# Reshaping a minibinder for a periplasmic heavy metal sensor

A phenylalanine sits among leucines and valines on the target, forming an oily patch in a site otherwise rich in arginine and lysine. The target is a periplasmic heavy metal sensor from Scalindua, possibly just one domain of it, and the binder is an acidic, three-helix protein of 82 residues.

Target sequence: MSARLKQVLYSVGIVGAMLLTSNVYSQPKGNNTNRHDQMREEMKAKMQEVFKQLDLSPEQEEQLQAHRKNHRGQTGEFREILKAKRETLKNELQKEELNMEEIYKIHNELKGLHSKKADHRLEGILEVRKILTAEQFRKFCELRKEMRSMKRKGKRKEFY

Starting binder: EEEDFDDLDEEIMEELEDQALEILEDPDLSDEELMEALVELMDEFLDEAVESGNYSEEAVMEELNEFMVQAMFAMLFFLDDL

Predicted structure:
């Protein structure tokens, strides 16, 4: 059993521990309270900086909020349908005798759903572009790229 | 043969991203609930990654700062990988 397999098992254990922590005993939060508050304030500060640099009007902020609520609901519906279909395919693949016709039918349905999700994603981006001016949208793209790469030490270079 | 311990394991970061997407796509969460859930996810991830003994808190926090920026943009503008 290789060291690589052990590392995969550790990763699964981390996921399992996060899912199994029920907080049934009202676990004390004291150790993490200051850090949790600091992370929240940091995230709020970053959001305020983005809004300031884009020079958003109050009307644009309201439109973006409405867009987020509408788009999120639709995206969640896609994810739930995809999740159900992936589970069905997983169950078919675990059968003692495989039904290849059913397997490929489910596979083709998943491909169609992924295509529709990609269209939905573009529509969401276009709604943002309708709310922002072209200049604000370009600044948004620049700001996102700049903030994403601030901590890179060259590790993301073209190794792939 | 061992991966660089200065960087978080790609598999662990991928799991964090998958869980964040489930939160971001939840239609029942308000913006405040979304932010709180993402903060809780990052805080729990930090504890578990450091407890594993494979990473320092400082190294995990550096990666989480970048993750926080990505999650914030996804939350505000519905960008899951832009």
């Amino acid at each position: 059993m290789s060291a690589r397999l052990k590392q995969v098992l550790y990763s699964v254990g981390i996921v399992g521990a996060m899912l199994l922590t029920s907080n049934v005993y009202s676990q004390p939060k004291g150790n993490n309270t200051n850090r949790h508050d600091q992370m929240r304030e940091e995230m709020k500060a970053k959001m305020q900086e983005v809004f300031k640099q884009l020079d958003l009007s109050p009307e644009q902020e309201e439109q973006l909020q409405a867009h987020r609520k509408n788009h999120r609901g639709q995206t969640g519906e896609f994810r739930e349908i995809l999740k159900a279909k992936r589970e069905t395919l997983k169950n078919e693949l675990q059968k003692e005798e495989l039904n290849m016709e059913e397997i490929y039918k489910i596979h083709n349905e998943l491909k169609g759903l992924h295509s529709k999700k990609a269209d939905h994603r573009l529509e969401g981006i276009l709604e943002v572009r309708k709310i922002l001016t072209a200049e604000q949208f370009r600044k948004f793209c620049e700001l996102r790229k700049e903030m994403r790469s601030m901590k890179r030490k060259g590790k993301r270079k073209e190794f792939y | 043969e061992e991966e660089d311990f200065d960087d978080l394991d790609e598999e662990i970061m991928e799991e964090l991203e998958d869980q964040a997407l489930e939160i971001l796509e939840d239609p029942d969460l308000s913006d405040e609930e979304l932010m709180e859930a993402l903060v809780e996810l990052m805080d729990e991830f930090l504890d578990e990654a450091v407890e594993s003994g494979n990473y320092s808190e400082e190294a995990v926090m550096e990666e989480l700062n970048e993750f926080m920026v990505q999650a914030m943009f996804a939350m505000l503008f519905f960008l899951d990988d832009l």

Every structure and every effect on binding described here is computed, with no experiment behind it.

That phenylalanine is the target's F140, and in the starting model the binder's F73 and F77 rest against it from helix 3. Binder helix 2 runs past target R35, H36, M39 and R40, while helix 1 reaches target R79. Each step mutates the best design so far.

## Step 1: D9N/V39L/L46F

This variant comes out level with the start in the prediction, so the start stays. In helix 2, leucine at 39 keeps valine's packing against target M39 and R40 but loses H36. Phenylalanine at 46 lies against target R35 just as leucine does, and position 9 has no lasting contact either way. The pose shifts, but the larger side chains find no new partners.

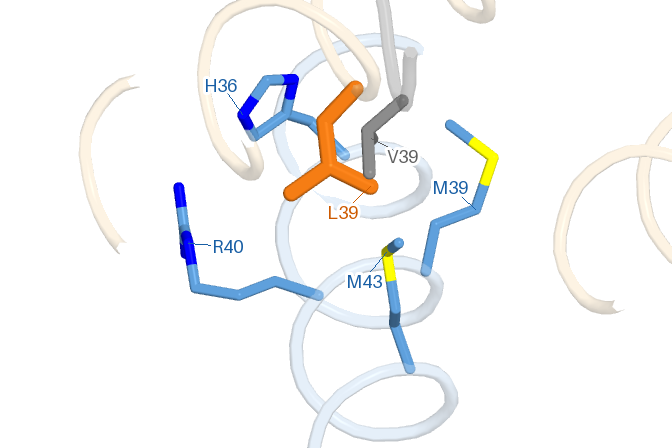
V39L beside target H36, M39, R40 and M43, with the old side chain gray, the new one orange and the target's residues blue. These views use one predicted model apiece and draw its polar contacts as dashes; the text counts only contacts that most of the models share.

## Step 2: D7E/E25D/E66I

These mutations come out ahead in the prediction and are carried forward. In helix 3, E66I trades a salt bridge with target R152 for packing against target R4 and L19. The shorter acid at 25 keeps its bridge to target R79, and position 7 has no steady partner. As the pose shifts, binder M35 also reaches target M47. Added nonpolar contact may explain the gain, though no mutation is tested alone.

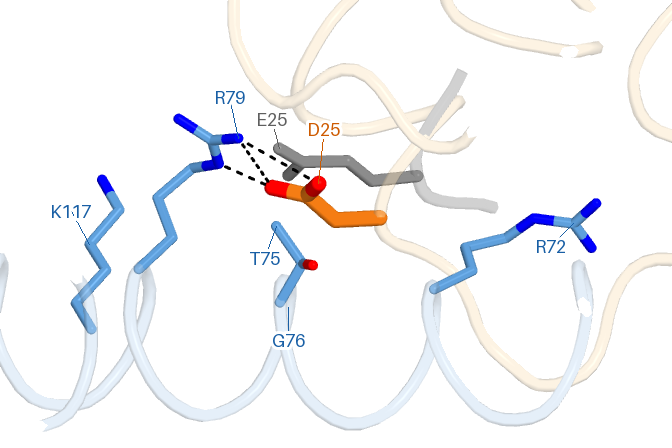
E25D near target R72, T75, G76 and R79.

## Step 3: E22D/D43H/L79I

The prediction puts this set behind, and it is dropped. In helix 2, histidine at 43 nestles among target N32, R35, H36 and M39 but gives up aspartate's salt bridge with R35. Binder D22 gains a bridge to target R79, and position 79 moves from target R144 to F140. The lost charge pair at 43 is a plausible cost, since a mostly neutral histidine cannot replace it.

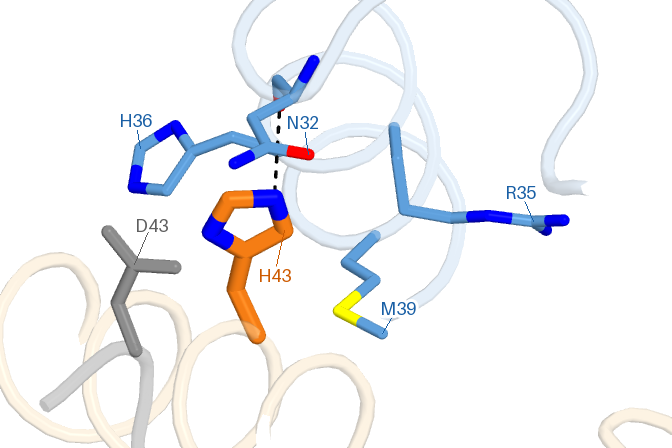
D43H among target N32, R35, H36 and M39.

## Step 4: E62Q/Q70G/L79P

The result is a predicted tie, and nothing is kept. In helix 3, position 62 loses its hydrogen bond to target S2, and glycine at 70 sheds most of glutamine's contact with target M147 and K151. Proline at 79, in the binder's tail, meets target H71 instead of R144. Binder F78 changes partners in the shifted pose, suggesting that the tail can settle in several ways.

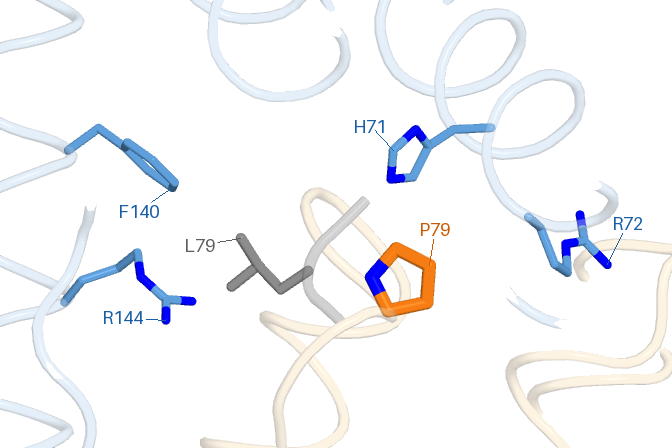
L79P with target H71, R72, F140 and R144.

## Step 5: E10G/L46F/M72F/L79F

This combination comes out behind in the prediction and is set aside. The phenylalanines at 46 and 72 keep their predecessors' partners, while the one at 79 adds target I125, V128 and F140. However, glycine at 10 loses target G154, and binder F77 loses target V50. A rigid ring at 72 might crowd the area around V50, or glycine might loosen helix 1.

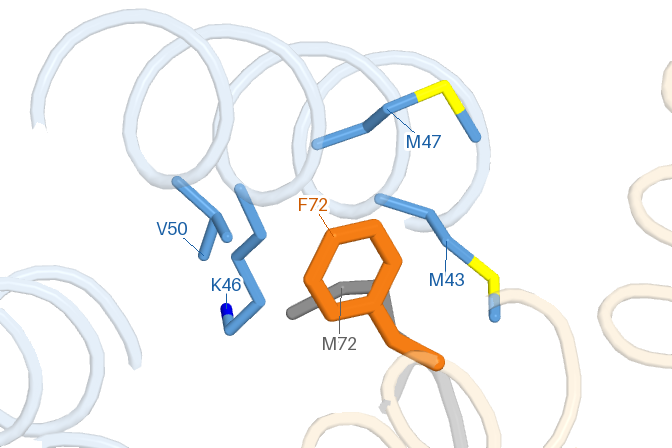
M72F against target M43, K46, M47 and V50.

## Step 6: V39K/A71Q/F77T

The variant falls far behind in the prediction and is discarded. It cannot be placed reliably on the target, so only the old contacts offer clues. Binder F77 lies among target V50, L54, L64 and F140, a space that small, polar threonine would probably fill poorly. Lysine at 39 would bring positive charge near target R40, and glutamine at 71 adds bulk where alanine grazes target M43. Any of these could contribute.

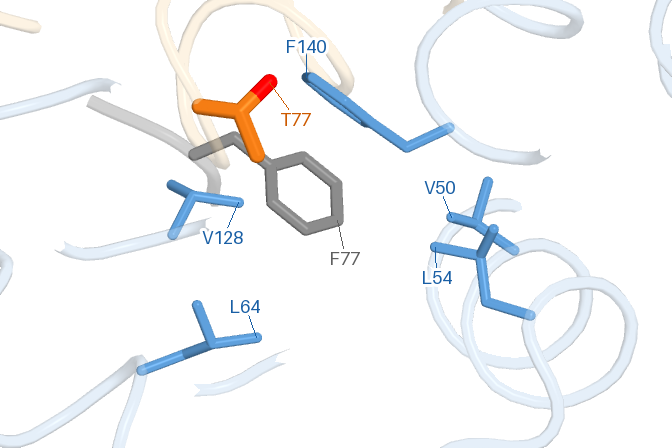
F77T laid onto the earlier design's pose, with target V50, L54, L64, V128 and F140.

## Step 7: E22D/V69F/F78G

This trio comes out ahead in the prediction and becomes the best design so far. In helix 3, phenylalanine at 69 retains valine's contacts with target K46 and M147 and extends to the nonpolar V15, M18 and L19. Binder D22 forms a salt bridge with target R79. Glycine at 78 surrenders a ring's packing against target L64, H67, R68, H71 and V128, so that ring appears dispensable here. The credit belongs to the set, especially as E22D also appears in the losing step 3.

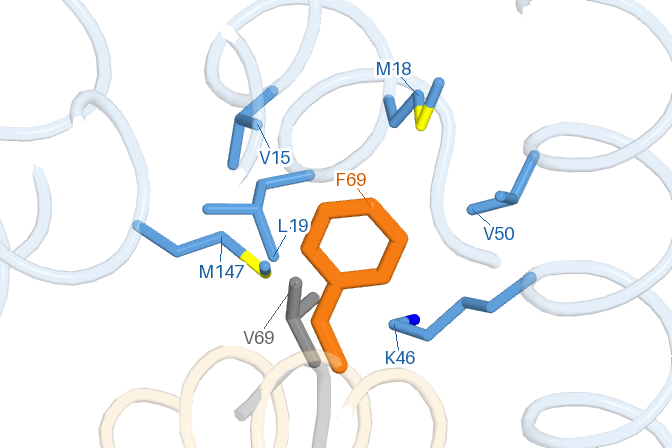
V69F with target V15, M18, L19, K46, V50 and M147.

## Step 8: M13Y/D25Y/V39Q/M42I

In the prediction these mutations come out behind, and none is adopted. Tyrosine at 25 lies against target R72, T75 and R79 but cannot make aspartate's salt bridge. In helix 2, glutamine at 39 hydrogen-bonds to the backbone of target H36 while losing R40, and position 42 leaves target M43 for Y25. Binder Y13 finds no steady partner. The new contacts apparently fail to repay the lost ones.

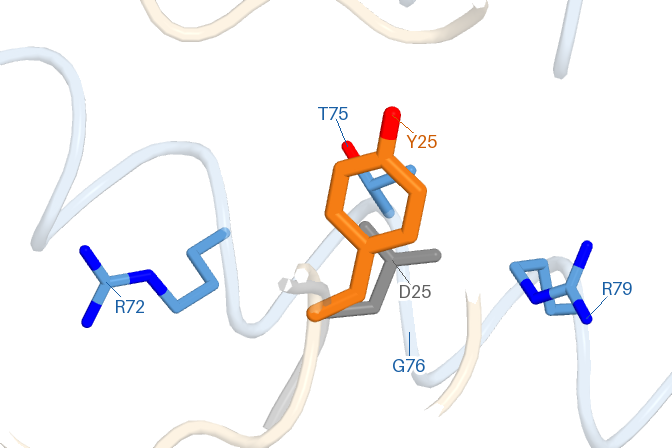
D25Y beside target R72, T75, G76 and R79.

## Step 9: E1D/L46F/E57N/E63R

The prediction hardly moves, leaving the best design so far in place. Phenylalanine at 46 again matches leucine's contact with target R35. Binder position 1 has no stable contact, and 57 and 63 in helix 3 only brush the target before and after. That peripheral placement may be why even a charge reversal is tolerated.

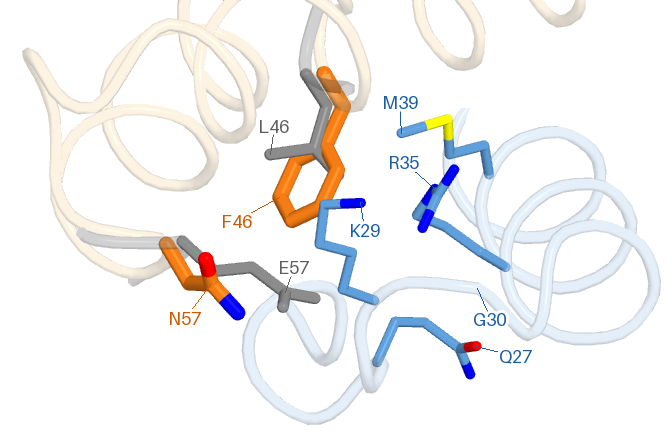
L46F and E57N near target Q27, K29, R35 and M39.

## Step 10: E7P/L24V/N65W

This design comes out behind in the prediction and is not kept. Binder N65, in helix 3, hydrogen-bonds to target S22, K46 and the backbone of L19. Tryptophan replaces those bonds with packing against target S22, E42 and M43, and the pose shifts. Proline at 7 loses target R152, while position 24 still skims target R72. Tryptophan's bulk or proline's effect on helix 1 could be responsible.

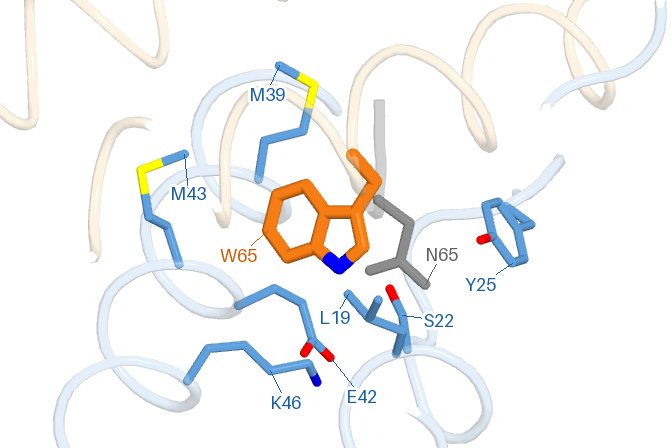
N65W amid target L19, S22, E42, M43 and K46.

## Step 11: D31E/G78Y/L79W/D80H

The set lands far behind in the prediction and is dropped. The tail's new rings do find partners: Y78 meets target H71, R72 and T75, and W79 meets target I125, F137, F140 and R144. But histidine at 80 loses aspartate's hydrogen bonds to target H71 and T75, and the longer acid at 31 keeps target R68 while losing its bridge to R72. In the shifted pose, aromatic packing seems a poor substitute for these polar links.

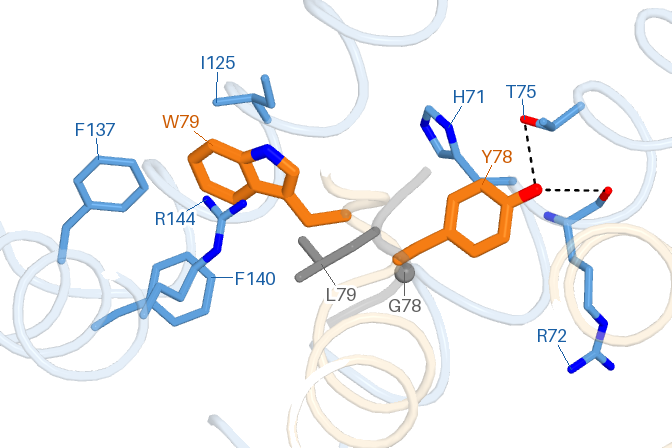
G78Y and L79W with target H71, R72, T75, I125, F137, F140 and R144.

## Step 12: D22E/L76V/F77W

These substitutions come out far behind in the prediction and are rejected. At the end of helix 3, valine at 76 keeps target F51 but no longer reaches M47 or V50. Tryptophan at 77 holds target V128 and F140, yet leaves V50, L54 and L64 for L132 and F137 as the pose moves. Glutamate at 22 loses the bridge to target R79. Each swap preserves chemical class, so size and shape probably matter here.

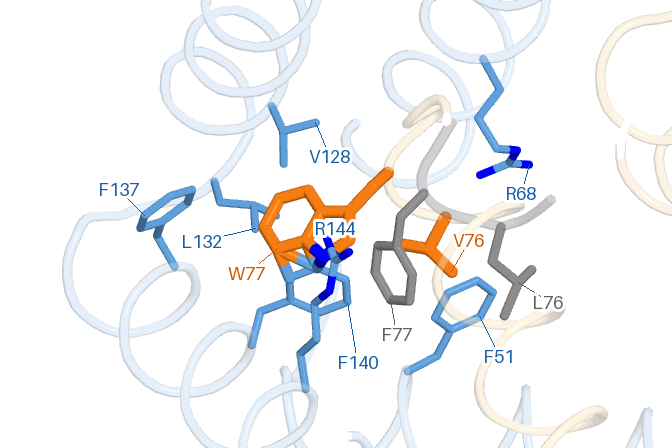
F77W and L76V near target F51, V128, L132, F137 and F140.

## Step 13: D22S/E36R/L64W

The prediction places this variant behind, so it goes no further. In helix 2, E36R turns a salt bridge with target R40 into a meeting of positive charges, and serine at 22 gives up the bridge to target R79. Tryptophan at 64 gains packing against target M39, but poorer charge matching likely outweighs it.

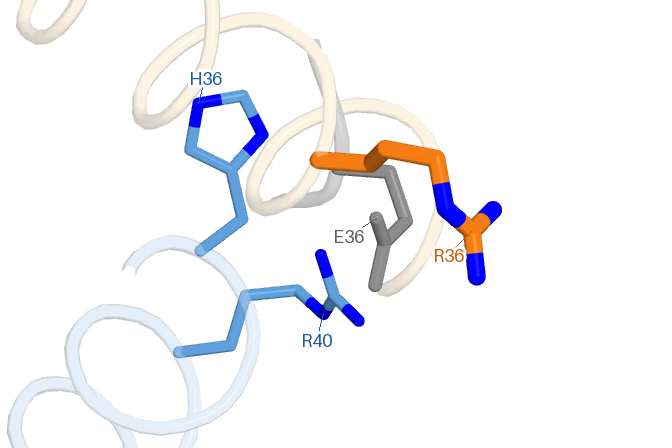
E36R beside target H36 and R40.

## Step 14: D47E/E62R/F69Y/D80F

This group comes out far behind in the prediction and is abandoned. Tyrosine at 69 keeps target K46 and M147 but loses V15, M18 and L19 in a shifted pose. Binder E47 lacks aspartate's bridge to target R35, binder R62 approaches the like-charged target K157, and binder F80 forfeits hydrogen bonds to target H71 and T75. With losses so widespread, the new hydroxyl at 69 cannot be singled out.

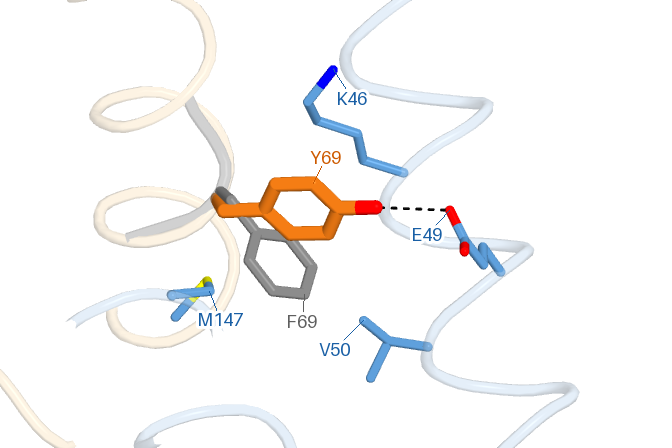
F69Y with target K46, E49, V50 and M147, the old binder laid onto the new pose.

## Step 15: E2V/F5D/E40T

The variant draws level in the prediction, and the best design so far stands. Binder positions 2 and 5, in the opening loop, hold no lasting contact in either form. Position 40 in helix 2 only grazes target H36 as glutamate or threonine, so little appears to be at stake.

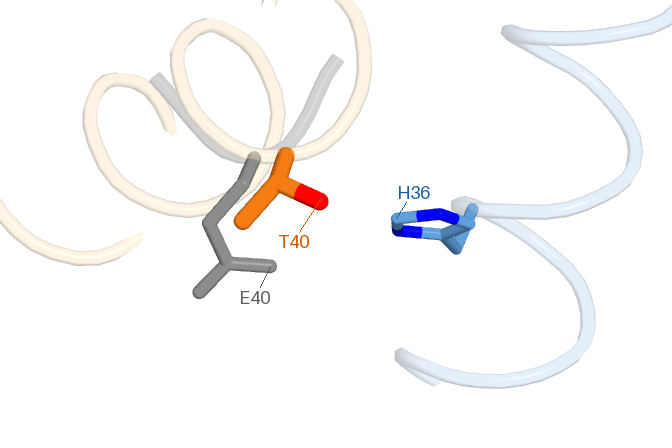
E40T next to target H36.

## Step 16: D47Y/N65S/F69D

This set comes out neither ahead nor behind in the prediction and is not retained. Aspartate at 69 exchanges the ring's contacts with target V15, M18 and L19 for a salt bridge with K46. Serine at 65 loses asparagine's hydrogen bonds, and tyrosine at 47 loses the bridge to target R35. The new charge pair, with fresh hydrogen bonds from binder D25 to target G73, may compensate. The tie cautions against treating binder F69, N65 or D47 as essential.

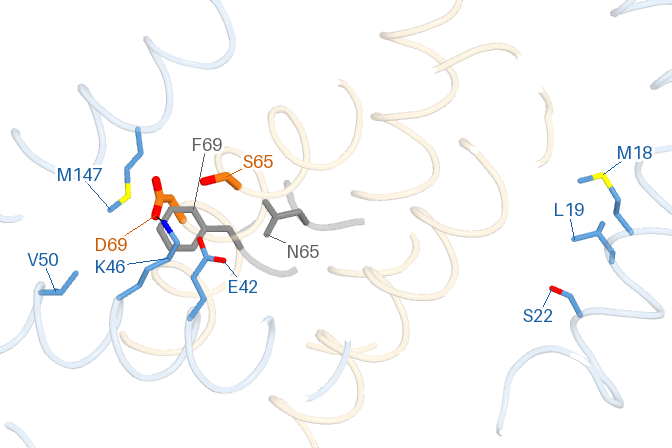
F69D and N65S among target M18, L19, S22, E42, K46 and M147.

## Step 17: E14M/L34T/E40Q/L46V

Together these come out ahead in the prediction, and all are kept. In helix 2, glancing contacts become hydrogen bonds, from T34 to target R72 and from Q40 to target H36. Binder M14 gains packing against target R156, and the smaller V46 still touches target R35. The backbone at the end of helix 1 also bonds to target R72 and G73, although binder D25 loses its bridge to target R79. The richer hydrogen bonding is a reasonable explanation.

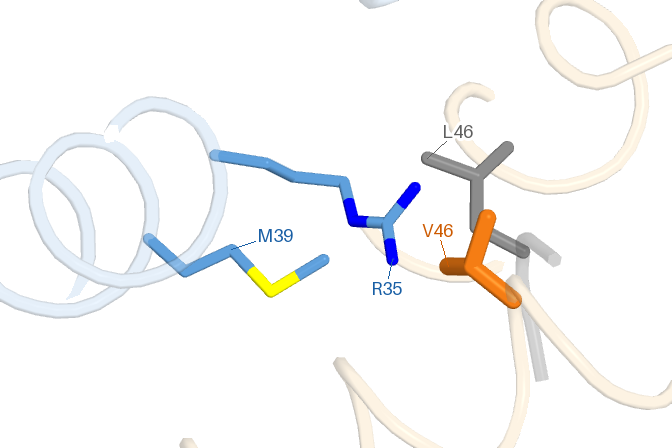
L46V beside target R35 and M39.

## Step 18: L21Q/M35L/V46E

The design comes out far behind in the prediction and is discarded. In helix 2, leucine at 35 keeps target M43 and K44 but lacks methionine's reach to M47. Binder Q21 still rests on target R79, and binder E46 gains a salt bridge with target R35. Binder D25 regains target R79 while losing its bonds to G73. The losses at target M47 and G73 may matter, but the contacts do not fully explain so large a drop.

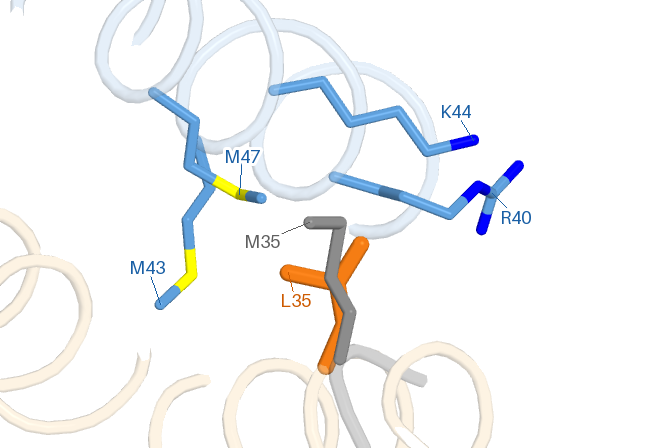
M35L against target R40, M43, K44 and M47.

## The resulting design

The best design overall is the one from step 17, which comes out far ahead of the start in the prediction and has a confidently modelled interface. It carries D7E/E14M/E22D/E25D/L34T/E40Q/L46V/E66I/V69F/F78G.

Final binder: EEEDFDELDEEIMMELEDQALDILDDPDLSDEETMEALVQLMDEFVDEAVESGNYSEEAVMEELNIFMFQAMFAMLFGLDDL

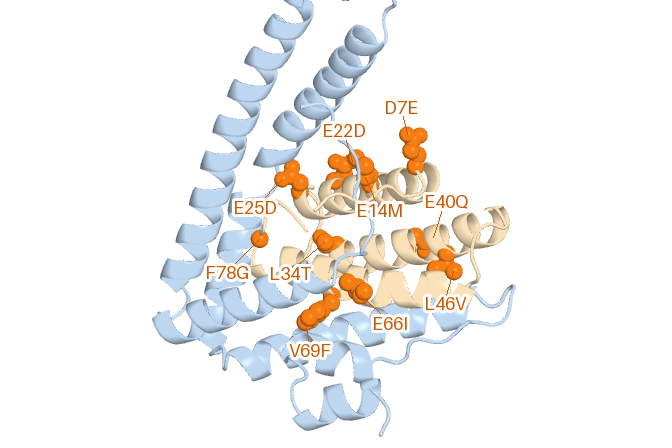
The final complex, with the target pale blue, the binder pale orange and side chains that differ from the start as orange spheres.

## What this target wants from a binder

The predictions favor a closely fitted hydrophobic core. Binder M68, M72, F73, L76 and F77 cover the target surface running from M43 through V50 to F140, supported by binder M35 and V39. Phenylalanine at 69 extends that core, though aspartate paired with target K46 appears to be a workable alternative.

Around the core, they favor acids facing the target's arginines: binder D22 with R79, D31 with R68, E36 with R40, and D43 with R35. They also favor hydrogen-bonding side chains at binder positions 25, 34, 40 and 80. A small nonpolar residue suffices at 46, and position 78 can do without a side chain.

The changes to avoid are resizing binder L76 and F77, replacing M35 with leucine, placing positive charge near target R40, and swapping binder D80 for a ring. Extra aromatic bulk seldom helps when polar links are lost along with it. Because every mutation arrives with others, these preferences are inferences about predicted binding, best tested one position at a time.